The target is a GNAT family N-acetyltransferase from a Bacteroidota bacterium.

Target sequence: MLSKFQNEEAIANQIMDNYLYFLLRSSSNLGYLSVKAEDQHLFISKVYVKADARGRGYGKTLIEKAISVAKEHNLHSLRLTVYKYNLDTIAAYEKMGFIKNREVVADIGNGYVMDDYEMIHLLD

Starting binder sequence: QSVEELYNFYSKLLGEELAKKLFEEAYEKVKDTGDEEALKNAFMELAADKMNPEQIEAAMEFRNLTFEELTEEEKIEAVKEIRGQ

The two are predicted to dock like this:
């Protein structure tokens, strides 16, 4: 479980690594999108919607923004990873056009592994 | 917002059956113009007549959505604020 300062350090590291951040707002801030252009894909690092704004389609709105950004960078696909047992999130991404591409397994210590699906959304 | 984006949002807000009916009614009102903005305006007007105050507020939030690309200095503060930090 990361502390507040670890979250801030992670964001600062993404700034140094050329991640782009987009704030979704209306009368208030509703969520944000963090992405990085890779060689072949736009990598989606974070799709976050405030708890009181969820269930209104803003997650899809953030993904649509990622598609727009990918096209601006002449990229033809989006890439993300999601914990493989997060079935609701996977289903939501599948409805948006993502497909499971491969399983990504990382040893995170203390007898635990991070077992994700890499999901790809081909554009065009 | 495109017509599709508007329709999808209002479908979630009002339910698919009512949203479809109101969209068809809006289309009939403006079909001879070929004007997409007229279609959206007619649909929003018809939908507003069917909304309670909470739904009206949600619709206004949606209509006023914007994206802002954050500068380096803005990223940390905006994310903290949004996460309720």
């Amino acid at each position: 479980m990361l502390s507040k300062f670890q979250n801030e350090e992670a964001i600062a590291n993404q700034i140094m690594d050329n991640y782009l951040y987009f704030l979704l707002r209306s009368s208030s801030n509703l969520g944000y999108l963090s992405v990085k252009a890779e060689d072949q894909h736009l990598f989606i690092s974070k799709v976050y919607v405030k708890a009181d704004a969820r269930g209104r389609g803003y997650g899809k709105t953030l993904i649509e923004k990622a598609i727009s950004v990918a096209k601006e960078h002449n990229l033809h696909s989006l890439r993300l990873t999601v914990y493989k047992y997060n079935l609701d999130t996977i289903a939501a991404y599948e409805k948006m056009g993502f497909i499971k591409n491969r399983e990504v397994v990382a040893d995170i210590g203390n007898g635990y592994v991070m077992d994700d699906y890499e999901m790809i959304h081909l554009l065009d | 917002q495109s017509v599709e984006e508007l329709y999808n949002f209002y479908s979630k807000l009002l339910g698919e059956e009512l949203a479809k009916k109101l969209f068809e009614e809006a289309y009939e009102k403006v079909k001879d113009t070929g004007d997409e903005e007229a279609l959206k305006n007619a649909f929003m007007e018809l939908a507003a007549d069917k909304m309670n105050p909470e739904q009206i507020e949600a619709a206004m939030e949606f209509r006023n959505l914007t994206f802002e690309e954050l500068t380096e200095e803005e990223k940390i503060e905006a994310v903290k604020e949004i996460r309720g930090q």

Every structure and binding effect described here is a computational prediction, not a measurement.

## Mutant 1

The starting binder is the first incumbent, or best design so far. Are F67→H and E69→R, in its strand, a good or bad idea for binding?

Result: A bad idea; predicted binding drops sharply. F67 had nestled among target L24, T61, L62 and K65, while E69 rested on target F22. The mutant has no reliable pose. Polar histidine may suit that greasy patch poorly, but the two substitutions cannot be separated.

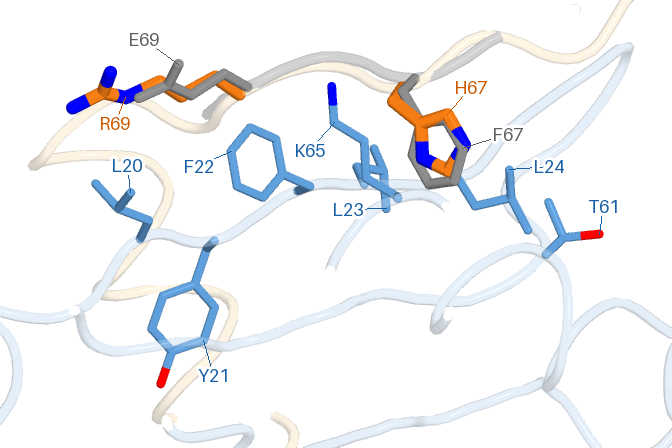
F67→H and E69→R near target F22, L24, T61 and K65, with old side chains gray, new ones orange and target residues blue. Each close-up shows one of several predicted models, with close polar atoms joined by dashes; the text counts only contacts that most of the models share.

## Mutant 2

Do F67→N in the strand and E72→M in helix 5 make a better or worse binder?

Result: A worse one, as modelled. The binder docks differently, and small, polar N67 only grazes target L20. M72 keeps glutamate's contact with target I15 and adds A12, which apparently cannot make up for the vacated patch.

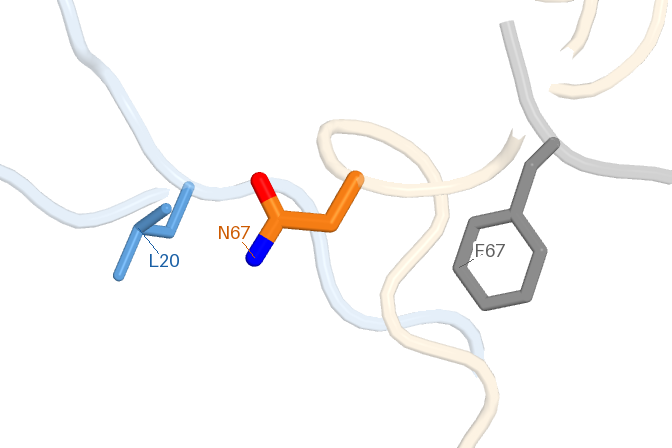
F67→N near target L20, with the old binder overlaid on the new pose.

## Mutant 3

If F67→H and E81→R, in helix 5, were the only differences from the incumbent, would binding stay the same?

Result: No, it is predicted to fall steeply. E81 had hydrogen-bonded to target N29, and no dependable pose remains. Sharing H67 with mutant 1 casts suspicion on that substitution without isolating it.

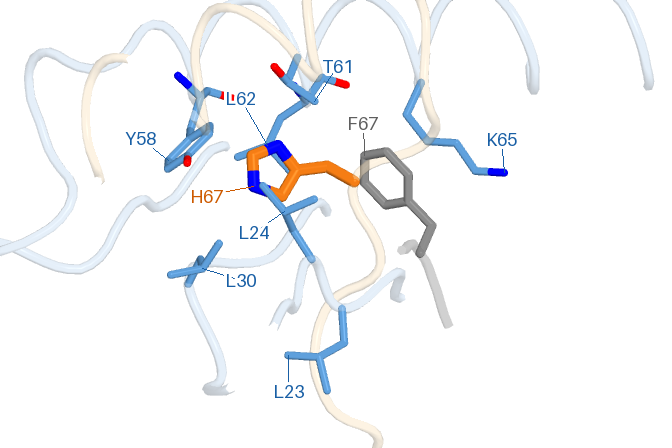
F67→H overlaid on the earlier pose, near target L24, T61, L62 and K65.

## Mutant 4

Statement: F62→M, in helix 4, would impair recognition of the target. True?

Result: True, predicted recognition suffers. F62 only brushes target Y58, yet methionine leaves the pose uncertain. So slight a contact hardly explains this; the ring may support the binder's own fold.

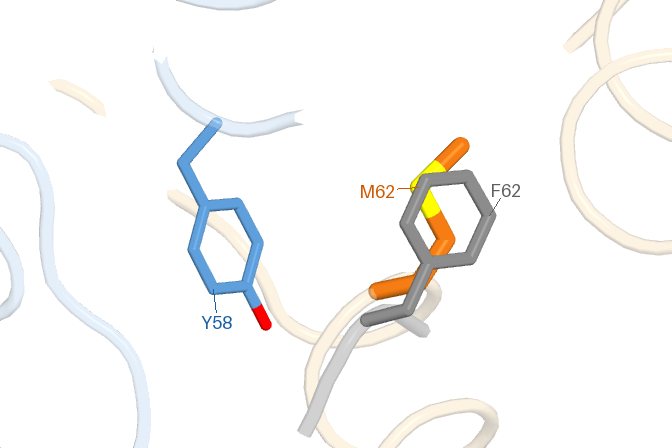
F62→M beside target Y58.

## Mutant 5

Is L70→V, in the loop after the strand, a good or bad idea?

Result: A good idea; predicted affinity rises, and this becomes the incumbent. Like leucine, valine hydrogen-bonds backbone to backbone with target Y21 and touches Y21 and L23. The pose shifts, bringing binder N41 and E45 onto target R56 and G55, while binder E61 leaves target S26 and L30. Valine's compact shape and preference for extended backbone may suit this spot.

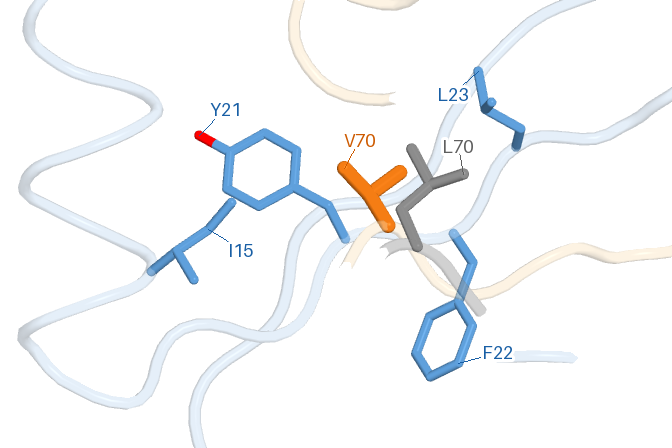
L70→V beside target Y21 and L23.

## Mutant 6

Does I56→P, in helix 4, give a better or worse binder?

Result: A much worse one, by prediction. Isoleucine had lain against target K60 and E64, and with proline no convincing pose emerges. Proline lacks a backbone NH and may distort the helix as well as removing that packing.

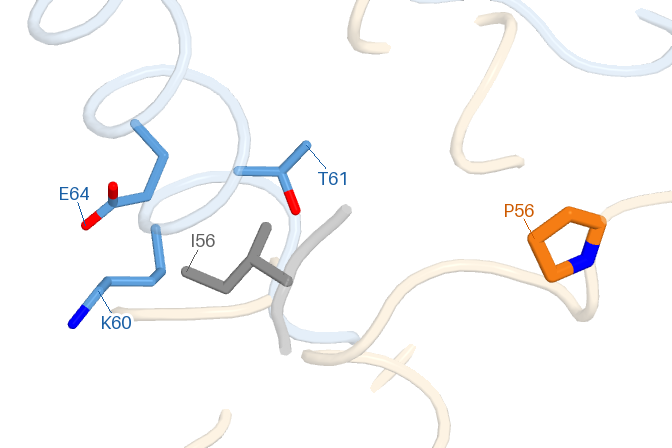
I56→P overlaid on the earlier pose, near target K60 and E64.

## Mutant 7

With only N41→G in helix 3 and F67→E in the strand, would binding stay the same?

Result: No, computed binding plunges. The pose becomes unreliable. Glycine cannot make N41's hydrogen bond to target R56, and glutamate brings charge where F67 met target leucines. Either could be responsible.

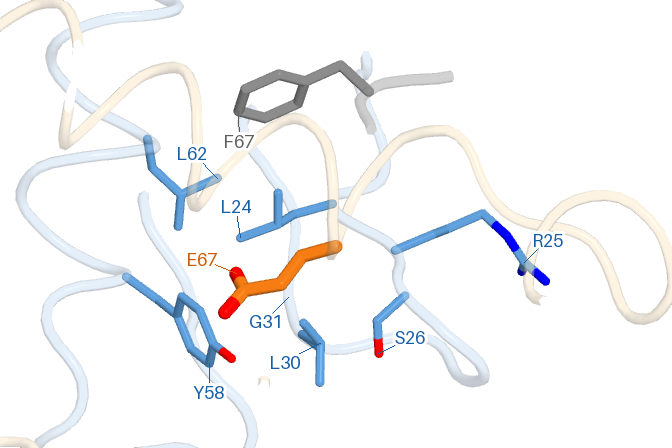
F67→E overlaid on the earlier pose, near target L24, Y58 and L62.

## Mutant 8

Statement: K80→R, in helix 5, would impair recognition. True?

Result: Not true; predicted recognition holds steady, and the incumbent stays. Both side chains touch target E8, and arginine adds a salt bridge. Such pairs often earn little when water competes for the charges.

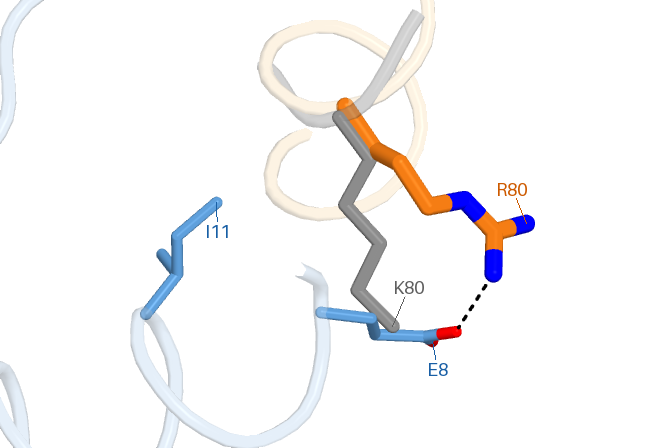
K80→R near target E8 and I11.

## Mutant 9

Is K75→F, in helix 5, a good or bad idea?

Result: A good idea; modelled affinity rises, making this the incumbent. Lysine had touched only target L23. In a shifted pose, phenylalanine reaches target Y21, L23, Y32, L33, S34 and K46, probably burying much more nonpolar surface on the sheet. Binder N41 leaves target R56, and binder E61 returns to target S26 and L30.

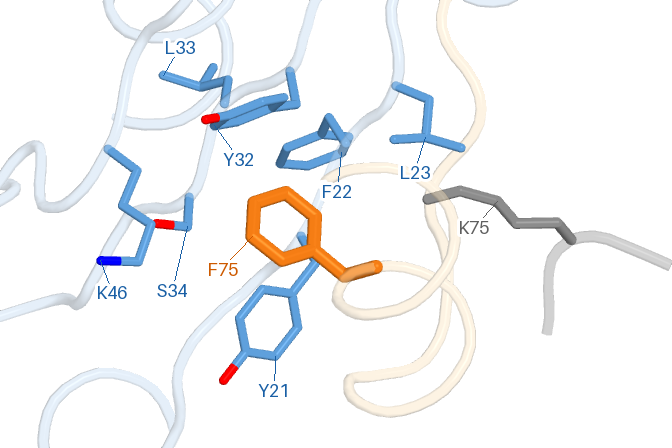
K75→F among target Y21, L23, Y32 and S34, with the old binder overlaid on the new pose.

## Mutant 10

Does R83→M, in helix 5, give a better or worse binder?

Result: Neither; the prediction is comparable, so R83 stays. Methionine loses arginine's hydrogen bond and packing with target Y32 but still touches Y48. That bond seems dispensable, though renewed contact of binder N41 with target R56 could mask a cost.

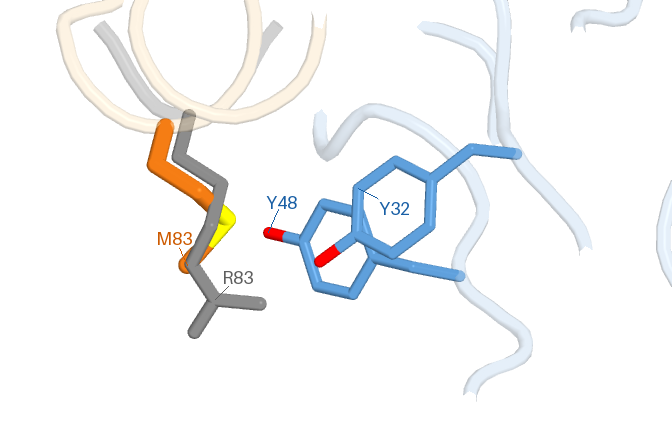
R83→M beside target Y32 and Y48.

## Mutant 11

If F75→L, in helix 5, were the only difference, would binding stay the same?

Result: No, it is expected to drop heavily. Leucine touches only target I11 and Y21, giving up most of the ring's patch, and binder V70 loses its backbone bond to target Y21. Hydrophobicity alone seems insufficient here; a broad, flat side chain appears to matter.

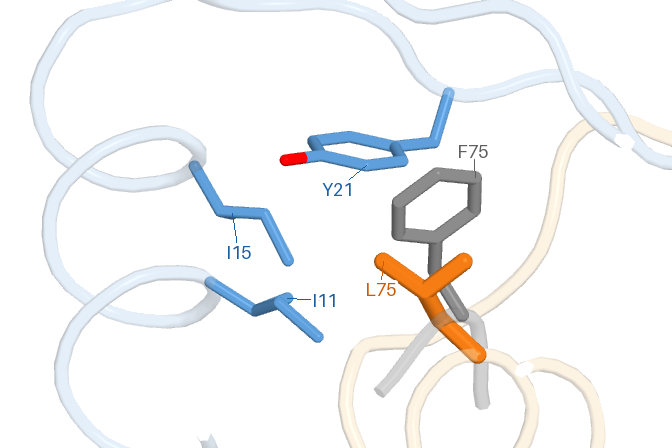
F75→L near target I11 and Y21, with the old binder overlaid on the new pose.

## Mutant 12

Statement: V70→F, in the loop, would impair recognition. True?

Result: True, and severely so in the prediction. Phenylalanine keeps the backbone bond to target Y21 and the contact with L23, but no longer packs against Y21. With valine also beating leucine, this position seems to prefer little bulk.

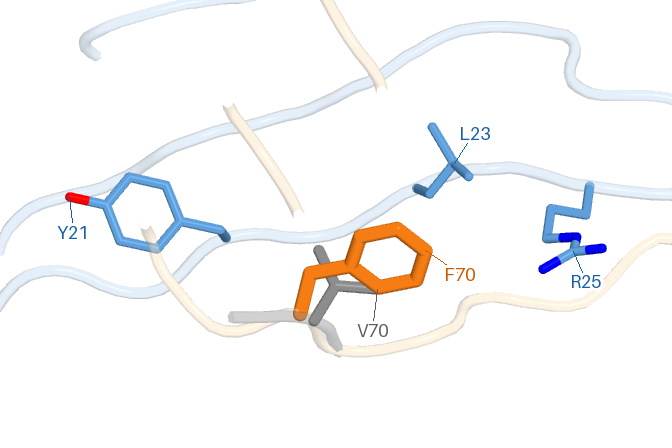
V70→F beside target Y21 and L23.

## Mutant 13

Are R63→K in helix 4 and E72→S in helix 5 a good or bad idea?

Result: A good idea; predicted affinity rises, and both enter the incumbent. R63 had no lasting target contact, and K63 only skims target R56 and Y58. S72 touches target Y21, as glutamate did. Binder N41 and M44 settle onto target R56, while binder E61 leaves target S26 and L30. This mutant alone cannot apportion the credit.

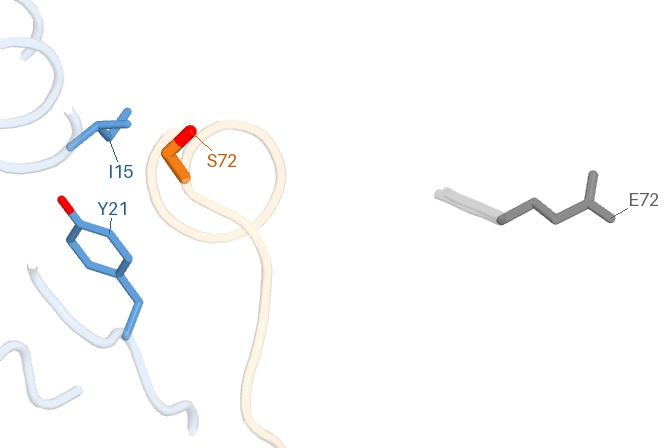
E72→S near target I15 and Y21, with the old binder overlaid on the new pose.

## Mutant 14

Does S72→E, in helix 5, give a better or worse binder?

Result: A worse one, as computed. Glutamate still touches target Y21 but lies near target D17, and binder N41 and M44 leave target R56. Repulsion between the acids may contribute in this pose. Alongside K63, serine is the favored residue.

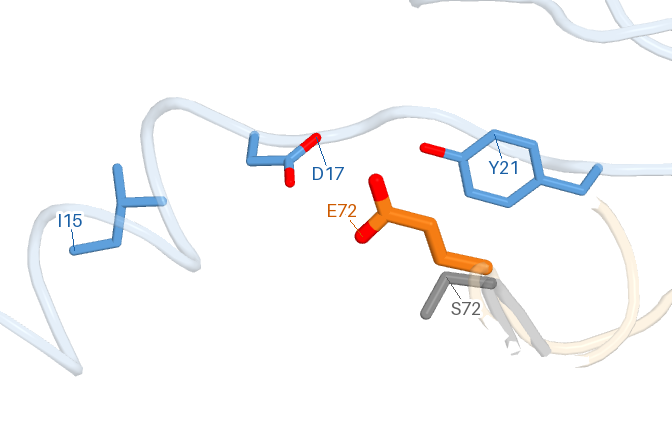
S72→E near target D17 and Y21.

## Mutant 15

With only E45→G in helix 3 and F67→K in the strand, would binding stay the same?

Result: No, the predicted loss is large. Glycine gives up E45's contacts with target G55 and R56. The binder docks differently, with K67 on target I15, away from phenylalanine's patch. Again, replacing F67 accompanies a loss, though never as a lone substitution.

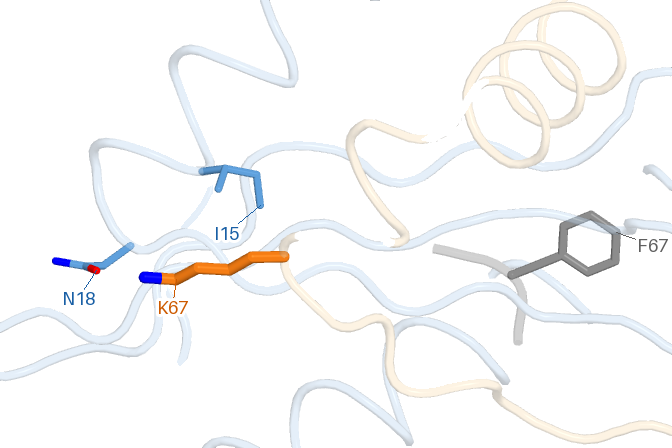
F67→K near target I15 and N18, with the old binder overlaid on the new pose.

## Mutant 16

Statement: K63→M in helix 4 with S72→E in helix 5 would impair recognition. True?

Result: Not true; predicted recognition improves, and this becomes the incumbent. E72 touches target Y21, now without D17 close by. Binder M44 gains target Y58, while binder Q85 loses target K50. Since S72→E alone was unfavorable, the comparison points to M63. It makes no lasting target contact, so its effect is presumably indirect, perhaps through removing positive charge near target R56.

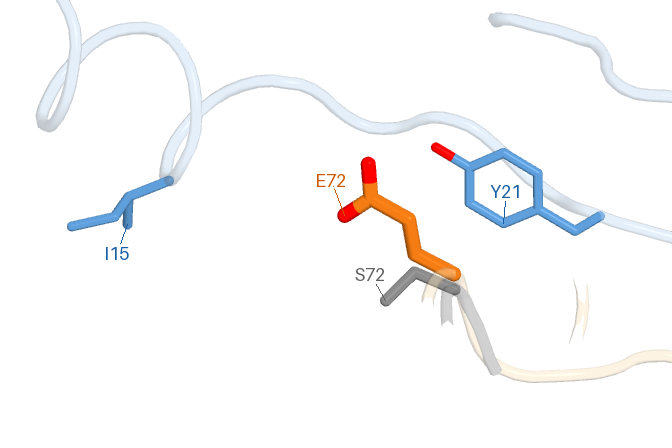
S72→E near target I15 and Y21.

## Mutant 17

Are D49→K in helix 3 and E72→N in helix 5 a good or bad idea?

Result: A bad idea; modelled binding falls sharply. D49 had formed a salt bridge with target K95, whereas K49 finds no steady partner. N72 gains a hydrogen bond to target Y21, but binder N41 and M44 leave target R56. The charge reversal is a plausible cause, though not tested alone.

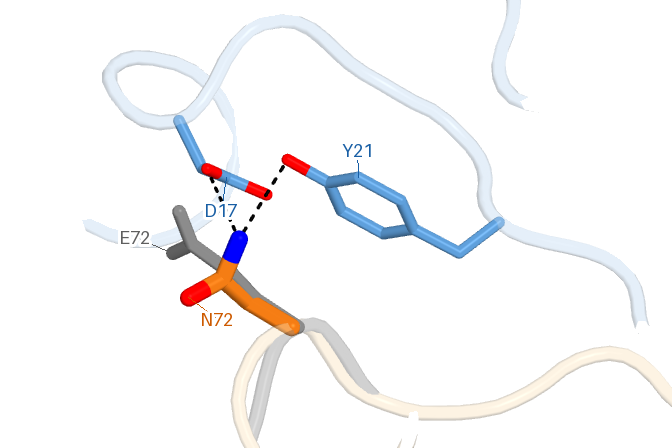
E72→N near target D17 and Y21.

## Mutant 18

Does A48→D, in helix 3, give a better or worse binder?

Result: A far worse one, by prediction. Aspartate keeps alanine's contact with target G57 and backbone hydrogen bond to K60, and even packs against K60, while binder E45 loses target R56. The contacts explain little; a carboxylate may be costly to bury so near the target's backbone.

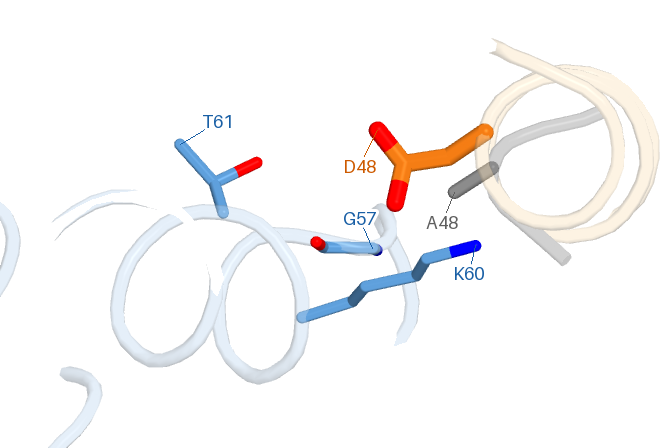
A48→D beside target G57 and K60.

## Mutant 19

If I56→D, in helix 4, were the only difference, would binding stay the same?

Result: No, computed binding drops steeply. Aspartate loses isoleucine's packing against target K60 and E64, and binder N41 and M44 leave target R56. Together with the proline mutant, this suggests a need for a sizeable nonpolar side chain that tolerates a helix.

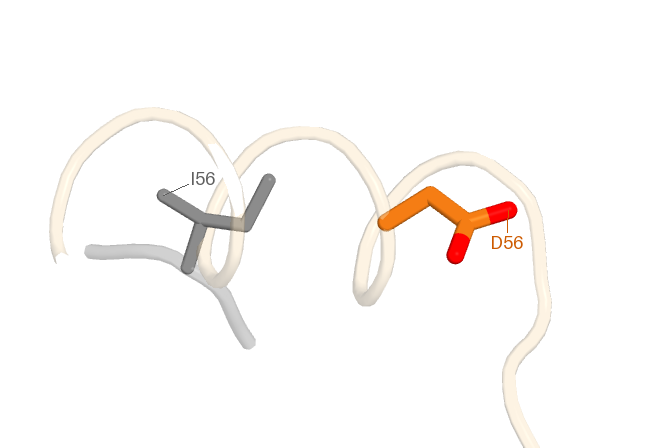
I56→D, with the old binder overlaid on the new pose and no target residue close enough to draw.

## What the target wants

The best design overall is mutant 16, predicted to bind far better than the start. It carries R63→M, L70→V and K75→F, with position 72 back at its original glutamate.

Final binder sequence: QSVEELYNFYSKLLGEELAKKLFEEAYEKVKDTGDEEALKNAFMELAADKMNPEQIEAAMEFMNLTFEEVTEEEFIEAVKEIRGQ

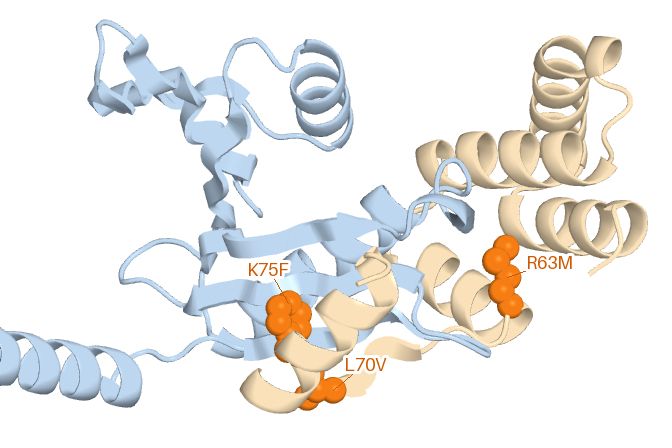
The final complex, with the target pale blue, the binder pale orange and side chains that differ from the start as orange spheres.

The predictions favor a binder that extends the target's sheet, with backbone bonds from binder T66, E68 and V70 to target R25, L23 and Y21. Around this pairing, they favor an aromatic ring at 67 against target L24 and L62, compact valine at 70, and phenylalanine at 75 across target Y21, L23 and Y32.

Against the target's helices, they favor small, uncharged alanine at binder position 48, nonpolar isoleucine at 56 and, less certainly, an acid at 49 facing target K95. F62 and M63 appear to help indirectly. The preference at 72 depends on context, while 80 tolerates arginine and 83 methionine.

They disfavor bulk at 70, leucine at 75, aspartate at 48, and proline or aspartate at 56. Polar or charged residues at 67 also look unfavorable, although each came with a second substitution.